Designing a minibinder for a Capnocytophaga DUF695 protein

The target is a DUF695 domain-containing protein from Capnocytophaga, possibly just one domain of it.

Target sequence: MCYILIISTDFPKDLALYNSENLFFEKMQNPSKINLKYPYCYEVATMAPNSCSCHLRVFEQSLAQDIGFCELQDWLEEKDNDENILNTQLLFKIIKNLVDEGFKVDSFLYWNGEEPIAQQKIEVNLNQTDETHFALFENTYFNYLGNTKDN

Starting binder, 84 residues: MSFEERYRALYDFKEFKLNQALAAIERVDQAPPEIRRLFGEKFALVIEASEELERSEGEEALEKLEAVVRALLELKRFRHSNGV

Predicted complex (target, then binder):
Amino acid sequence: MCYILIISTDFPKDLALYNSENLFFEKMQNPSKINLKYPYCYEVATMAPNSCSCHLRVFEQSLAQDIGFCELQDWLEEKDNDENILNTQLLFKIIKNLVDEGFKVDSFLYWNGEEPIAQQKIEVNLNQTDETHFALFENTYFNYLGNTKDN
Amino acid sequence: MSFEERYRALYDFKEFKLNQALAAIERVDQAPPEIRRLFGEKFALVIEASEELERSEGEEALEKLEAVVRALLELKRFRHSNGV
Repeated sequence: MCYILIISTDFPKDLALYNSENLFFEKMQNPSKINLKYPYCYEVATMAPNSCSCHLRVFEQSLAQDIGFCELQDWLEEKDNDENILNTQLLFKIIKNLVDEGFKVDSFLYWNGEEPIAQQKIEVNLNQTDETHFALFENTYFNYLGNTKDN
Repeated sequence: MSFEERYRALYDFKEFKLNQALAAIERVDQAPPEIRRLFGEKFALVIEASEELERSEGEEALEKLEAVVRALLELKRFRHSNGV
């Protein structure tokens, strides 16, 4: 069993056009059971096609901060992995490009075999989020926003 | 964030993770005896930390809540590694 990241968007082309060596967007056939908001839904595979989302930066819990997203929590014994960071930064760049072009994107991460229920819902301000501090949270719905007061 | 907002958010997270662990009991009951024993040991640590949280007051309560969360995450890592 492993992590599953699902993403939805109103971008009309297949996100597989953004596939890379270690990151794959795989279109879902039956998305109606998913807590995602936009019409085109994908599972994100890491390291190989048809695999899980386990090679992403996932933290257990964090309180979103104004300093660009989140930081490691020593008291939670969280750890970083360079490959997970790189894959997550690539994912962030793709999401940011879509939102900057005016498309909507959201995501939800859960552990396969557990109920895909959102514990929290976060609006991610991409213009105020430092990609080096971006991470996904278990059982957390993200809605990605490109609008800032500075733009 | 205020102390109250941080405490409430962490408390809600703790409750969510506790409910996930409770939901896993049925799967644990069907696991090998060693897995059931280890689950019981780790769950007992969650209970102990929860009792300390219940007895805590004021500023100490956040520290005790963090201890409950840490115990739940240790239990979660055990469950995930063992497919329960």

The target's site includes W75 and L76 on a helix, Y3, W111 and N139 on strands, and loops carrying E60, E114 and E138. The binder meets it with helices 1 and 3. All structures and binding outcomes here are computed, with none measured in the lab. Each step mutates the reference, the best design so far, and residues are the binder's unless assigned to the target.

Step 1. True or false: E66K+H80R boosts predicted affinity? On helix 3, E66 rests against target W75, while H80 touches target W111 and hydrogen-bonds to target E114. Result: true, and this becomes the reference. K66 stays on W75. R80 keeps W111, hydrogen-bonds to target Y3 and forms salt bridges with target E114 and E138. Both mutations add positive charge, which probably suits this acidic site.

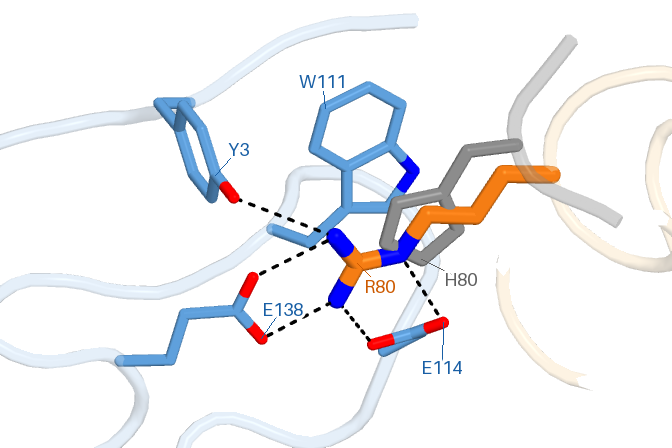
H80R beside target Y3, W111, E114 and E138, with the old side chain gray, the new one orange and target residues blue. Each close-up shows one of several predicted models, with close polar atoms joined by dashes; a bond that most other predictions lack is treated as absent in the text.

Step 2. Does D12R+K17H+K66F improve predicted binding? On helix 1, D12 grazes target Q119 and K17 pairs with target E60 and E138; K66 lies on target W75. Result: no, a large regression. The binder shifts, and although F66 still meets W75, R12 has no stable partner and H17 only brushes Q119. Losing the salt bridges at 17 may contribute.

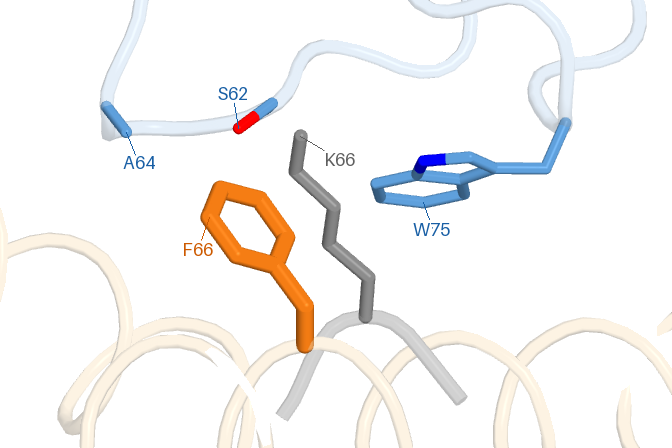
K66F with target S62, A64 and W75.

Step 3. Does M1T+R80L favour or disfavour binding? M1, in the terminal loop, touches target Q65, and R80 engages target Y3, W111, E114 and E138. Result: it strongly disfavours predicted binding, leaving no reliable pose. Leucine can form neither salt bridges nor side-chain hydrogen bonds, making R80L the likelier cause.

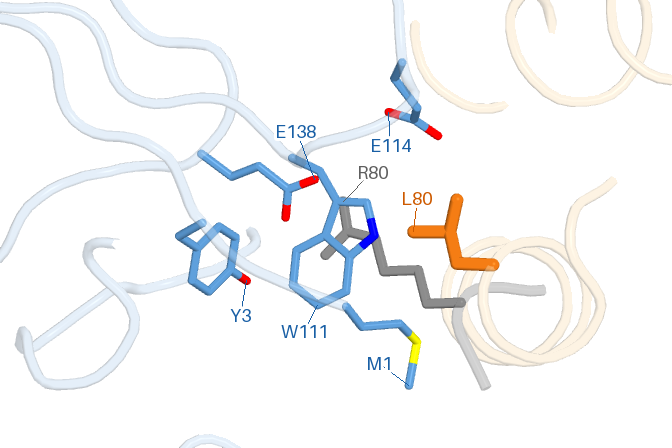
R80L with target Y3, W111, E114 and E138.

Step 4. True or false: L10V+V69K raises predicted affinity? L10 on helix 1 and V69 on helix 3 both contact target W75. Result: false; it falls sharply, and the binder cannot be placed with confidence. A long, charged lysine may fit poorly in valine's spot, though shortening L10 could also matter.

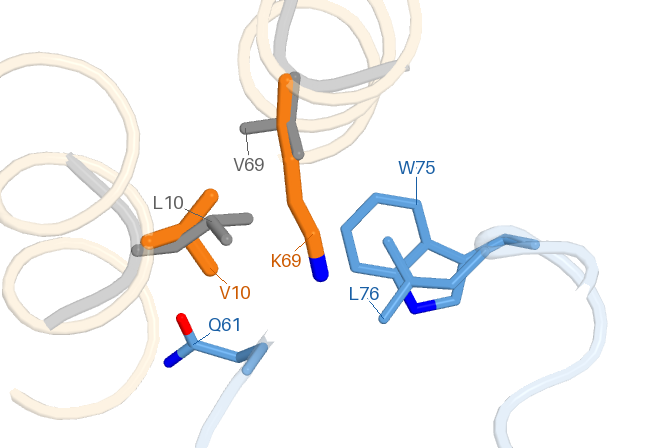
L10V+V69K overlaid on the earlier pose, with target Q61, W75 and L76.

Step 5. Is M1Y+R6K an improvement? M1 touches target Q65, while R6 on helix 1 has no lasting contact. Result: no; predicted binding is about the same, and the reference stays. Y1 lies against Q65 and hydrogen-bonds to it, and K6 skims target L63. These contacts seem too peripheral to count.

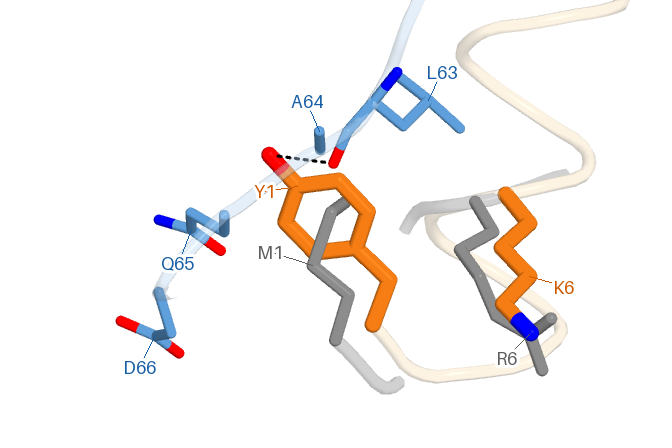
M1Y+R6K with target L63, A64, Q65 and D66.

Step 6. Does M1S+R6E help or hinder binding? Again, only M1 has a steady partner, target Q65. Result: essentially neither, by prediction, so the reference stands. S1 and E6 make no stable contacts, while R77 gains a hydrogen bond to the backbone of target L76. The Q65 contact appears dispensable.

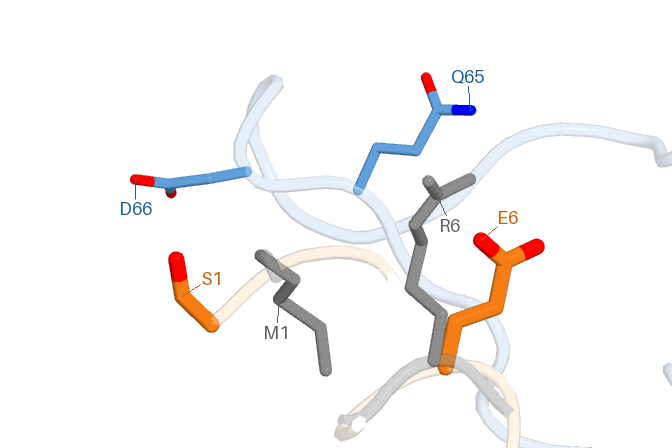
M1S+R6E with target Q65 and D66.

Step 7. True or false: Q20M+R80K strengthens predicted binding? Q20 on helix 1 hydrogen-bonds to target N139, and R80 bridges target E114 and E138. Result: false; it weakens greatly. M20 leans on E114 without the N139 bond. K80 keeps E138 and target Y3 and W111, but loses the E114 salt bridge. Arginine's broader charged group may span two glutamates better, though Q20M could share the blame.

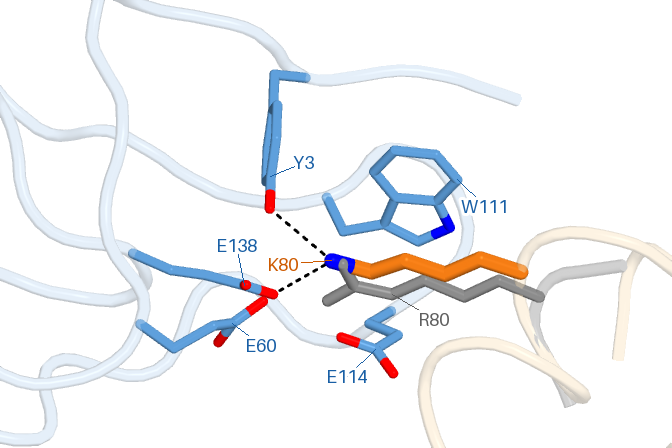
R80K with target Y3, E60, W111, E114 and E138.

Step 8. Does L10E+K66I improve on the reference? Both original residues sit against target W75. Result: no, a large predicted regression, with no trustworthy pose. Either a new charge at 10 or a branched, uncharged residue at 66 could disturb the fit around W75; this step cannot separate them.

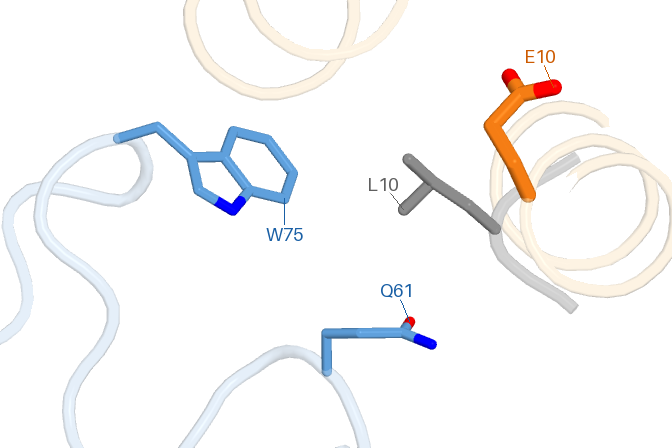
L10E overlaid on the earlier pose, with target Q61 and W75.

Step 9. Does F16Q+K76W favour or disfavour binding? F16 on helix 1 covers target I117, Q119 and N139, while K76 on helix 3 pairs with target E60 and E138. Result: it heavily disfavours predicted binding, and no dependable pose emerges. Losing the aromatic ring at 16 or the charge at 76 could each explain it.

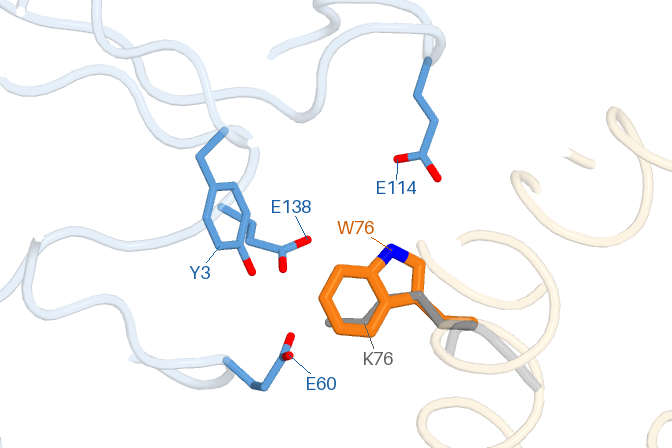
K76W overlaid on the earlier pose, with target Y3, E60, E114 and E138.

Step 10. True or false: R70L+L73Y+R79L boosts predicted affinity? Along helix 3, R70 contacts target W75, L73 contacts target E60, and R79 pairs with target E114. Result: false; it goes down. L70 reaches W75 and target L76, and Y73 stays on E60, but L79 loses its partner and K17 lets go of target E138. The extra packing apparently cannot replace those salt bridges.

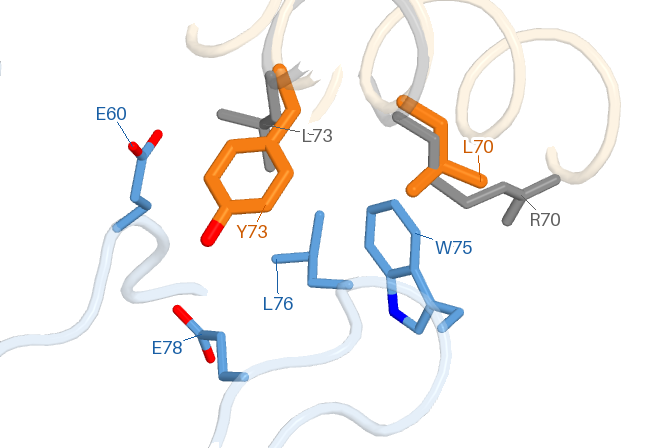
R70L+L73Y with target E60, W75, L76 and E78.

Step 11. Is K76E+R80W an improvement? K76 bridges target E60 and E138, and R80 bridges target E114 and E138. Result: no; predicted binding is much worse, and the binder's placement is uncertain. The pair removes two positive charges and adds a negative one facing glutamates, probably turning attraction into repulsion.

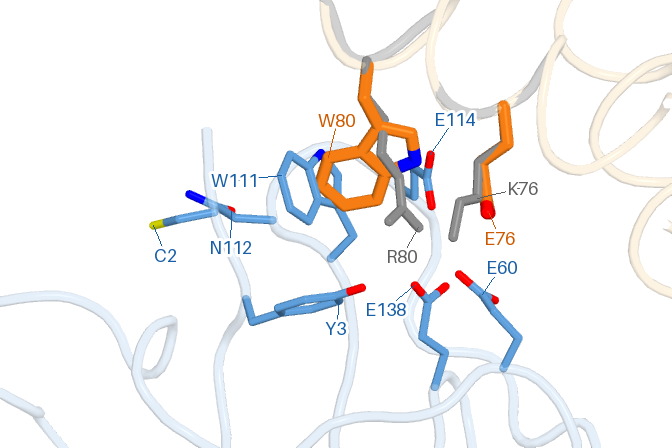
K76E+R80W overlaid on the earlier pose, with target E60, W111, E114 and E138.

Step 12. Does L10E+R79K help or hinder binding? L10 touches target W75, and R79 pairs with target E114. Result: neither; the prediction is roughly level and the reference is kept. E10 still lies on W75, and K79 preserves the salt bridge. Tolerance of glutamate here points toward K66I as the trouble in step 8.

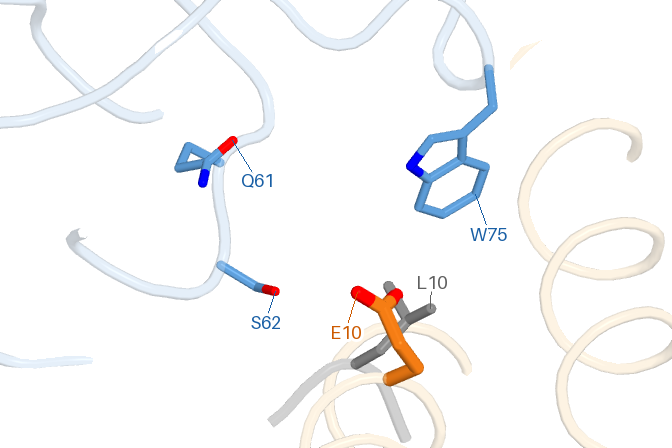
L10E with target Q61, S62 and W75.

Step 13. True or false: F13L+E51R raises predicted affinity? F13 on helix 1 contacts target E60 and Q61; E51 on helix 2 has no steady partner. Result: true, and this is the new reference. L13 retains Q61, R51 makes no stable contact, and M1 picks up target L63. The contacts do not clearly explain the gain, though a more positive overall charge might help.

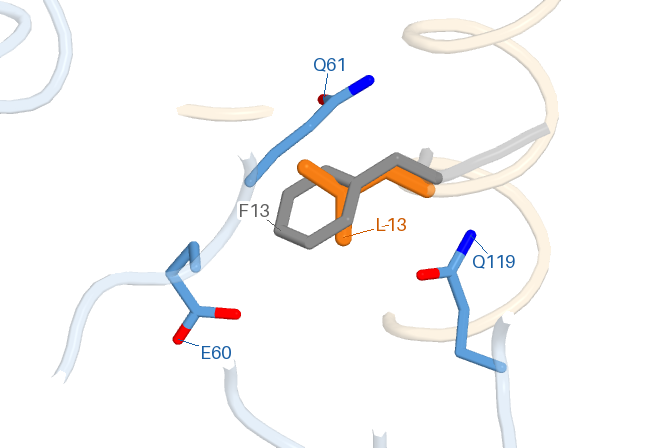
F13L with target E60, Q61 and Q119.

Step 14. Does K17R+K66F improve predicted binding? K17 pairs with target E60 and E138, and K66 rests on target W75. Result: no, a regression. R17 keeps only E60. F66 stays on W75, but the binder shifts, separating V69 from W75, Q20 from target N139 and R80 from target Y3. K66F also accompanied a shift in step 2, so the bulky ring is a suspect.

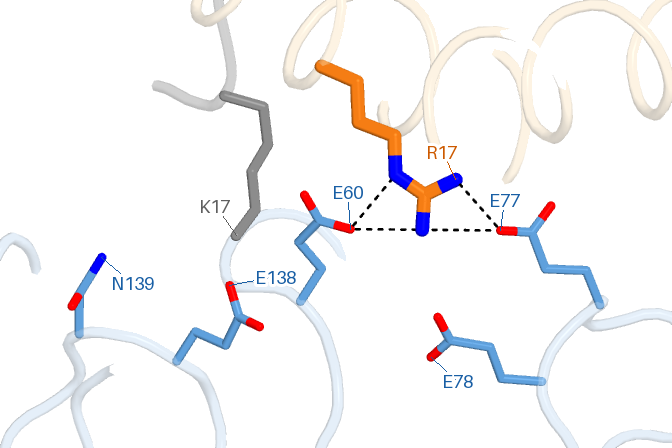
K17R with target E60, E77, E78, E138 and N139.

Step 15. Does D12L+R77I favour or disfavour binding? D12 just reaches target Q119, and R77 on helix 3 has no consistent contact. Result: it strongly disfavours predicted binding. L12 grazes target S62 and D66, while I77 finds no stable partner. Such sparse contacts leave the drop unexplained.

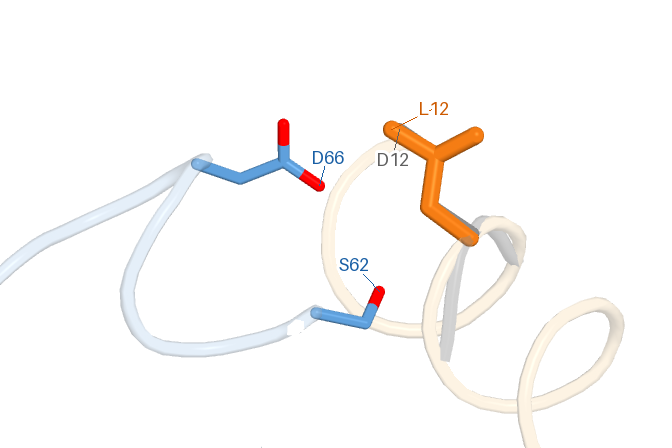
D12L with target S62 and D66, the old binder overlaid on the new pose.

Step 16. True or false: K17R+R70K+L73V boosts predicted affinity? K17 bridges target E60 and E138, R70 touches target W75, and L73 touches E60. Result: true, and it becomes the reference. R17 holds both glutamates and hydrogen-bonds to target N139, K70 keeps W75, and V73 adds target L76. R77 bonds to L76's backbone, while Q20 loses N139 and R80 loses target Y3. The gain may come from several new contacts, and it casts further suspicion on K66F in step 14.

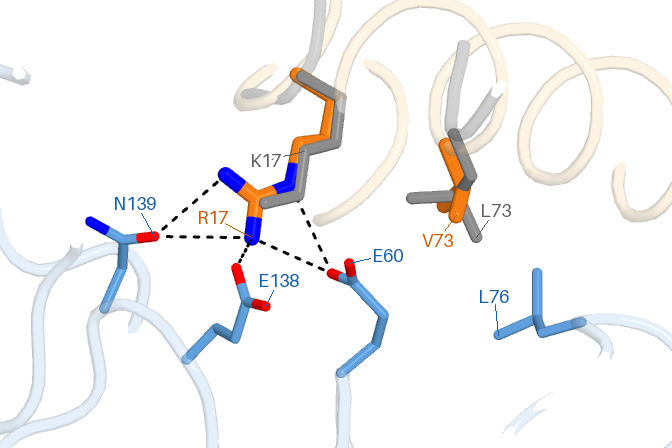
K17R+L73V with target E60, L76, E138 and N139.

The best design is that of step 16, carrying F13L+K17R+E51R+E66K+R70K+L73V+H80R. It is predicted to bind far better than the start, with a confidently modelled interface.

Final sequence: MSFEERYRALYDLKEFRLNQALAAIERVDQAPPEIRRLFGEKFALVIEASRELERSEGEEALEKLKAVVKALVELKRFRRSNGV

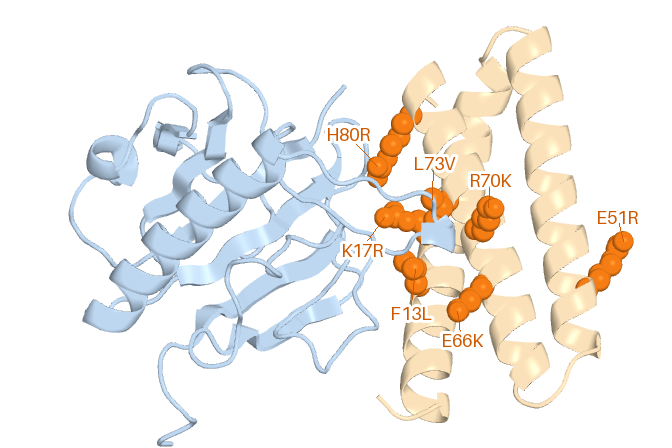
The final complex, target pale blue and binder pale orange, with side chains that differ from the start as orange spheres.

What does this target want? Since every step combines mutations, single-position preferences are inferences. Above all, the predictions favor positive side chains facing target E60, E114 and E138: arginine or lysine at 17 and 79, lysine at 76, and arginine at 80.

Around target W75 and L76, they favor lysine at 66, lysine or arginine at 70, and compact hydrophobic residues at 69 and 73. On helix 1, they favor L13 by target Q61, aromatic F16 over target I117, and polar Q20 near target E114. Positions 1 and 6 are forgiving, and 10 accepts leucine or glutamate.

The changes to avoid, by these predictions, are stripping or reversing the charges that face the glutamates, putting phenylalanine or isoleucine at 66 or lysine at 69, and making 12 and 77 hydrophobic together.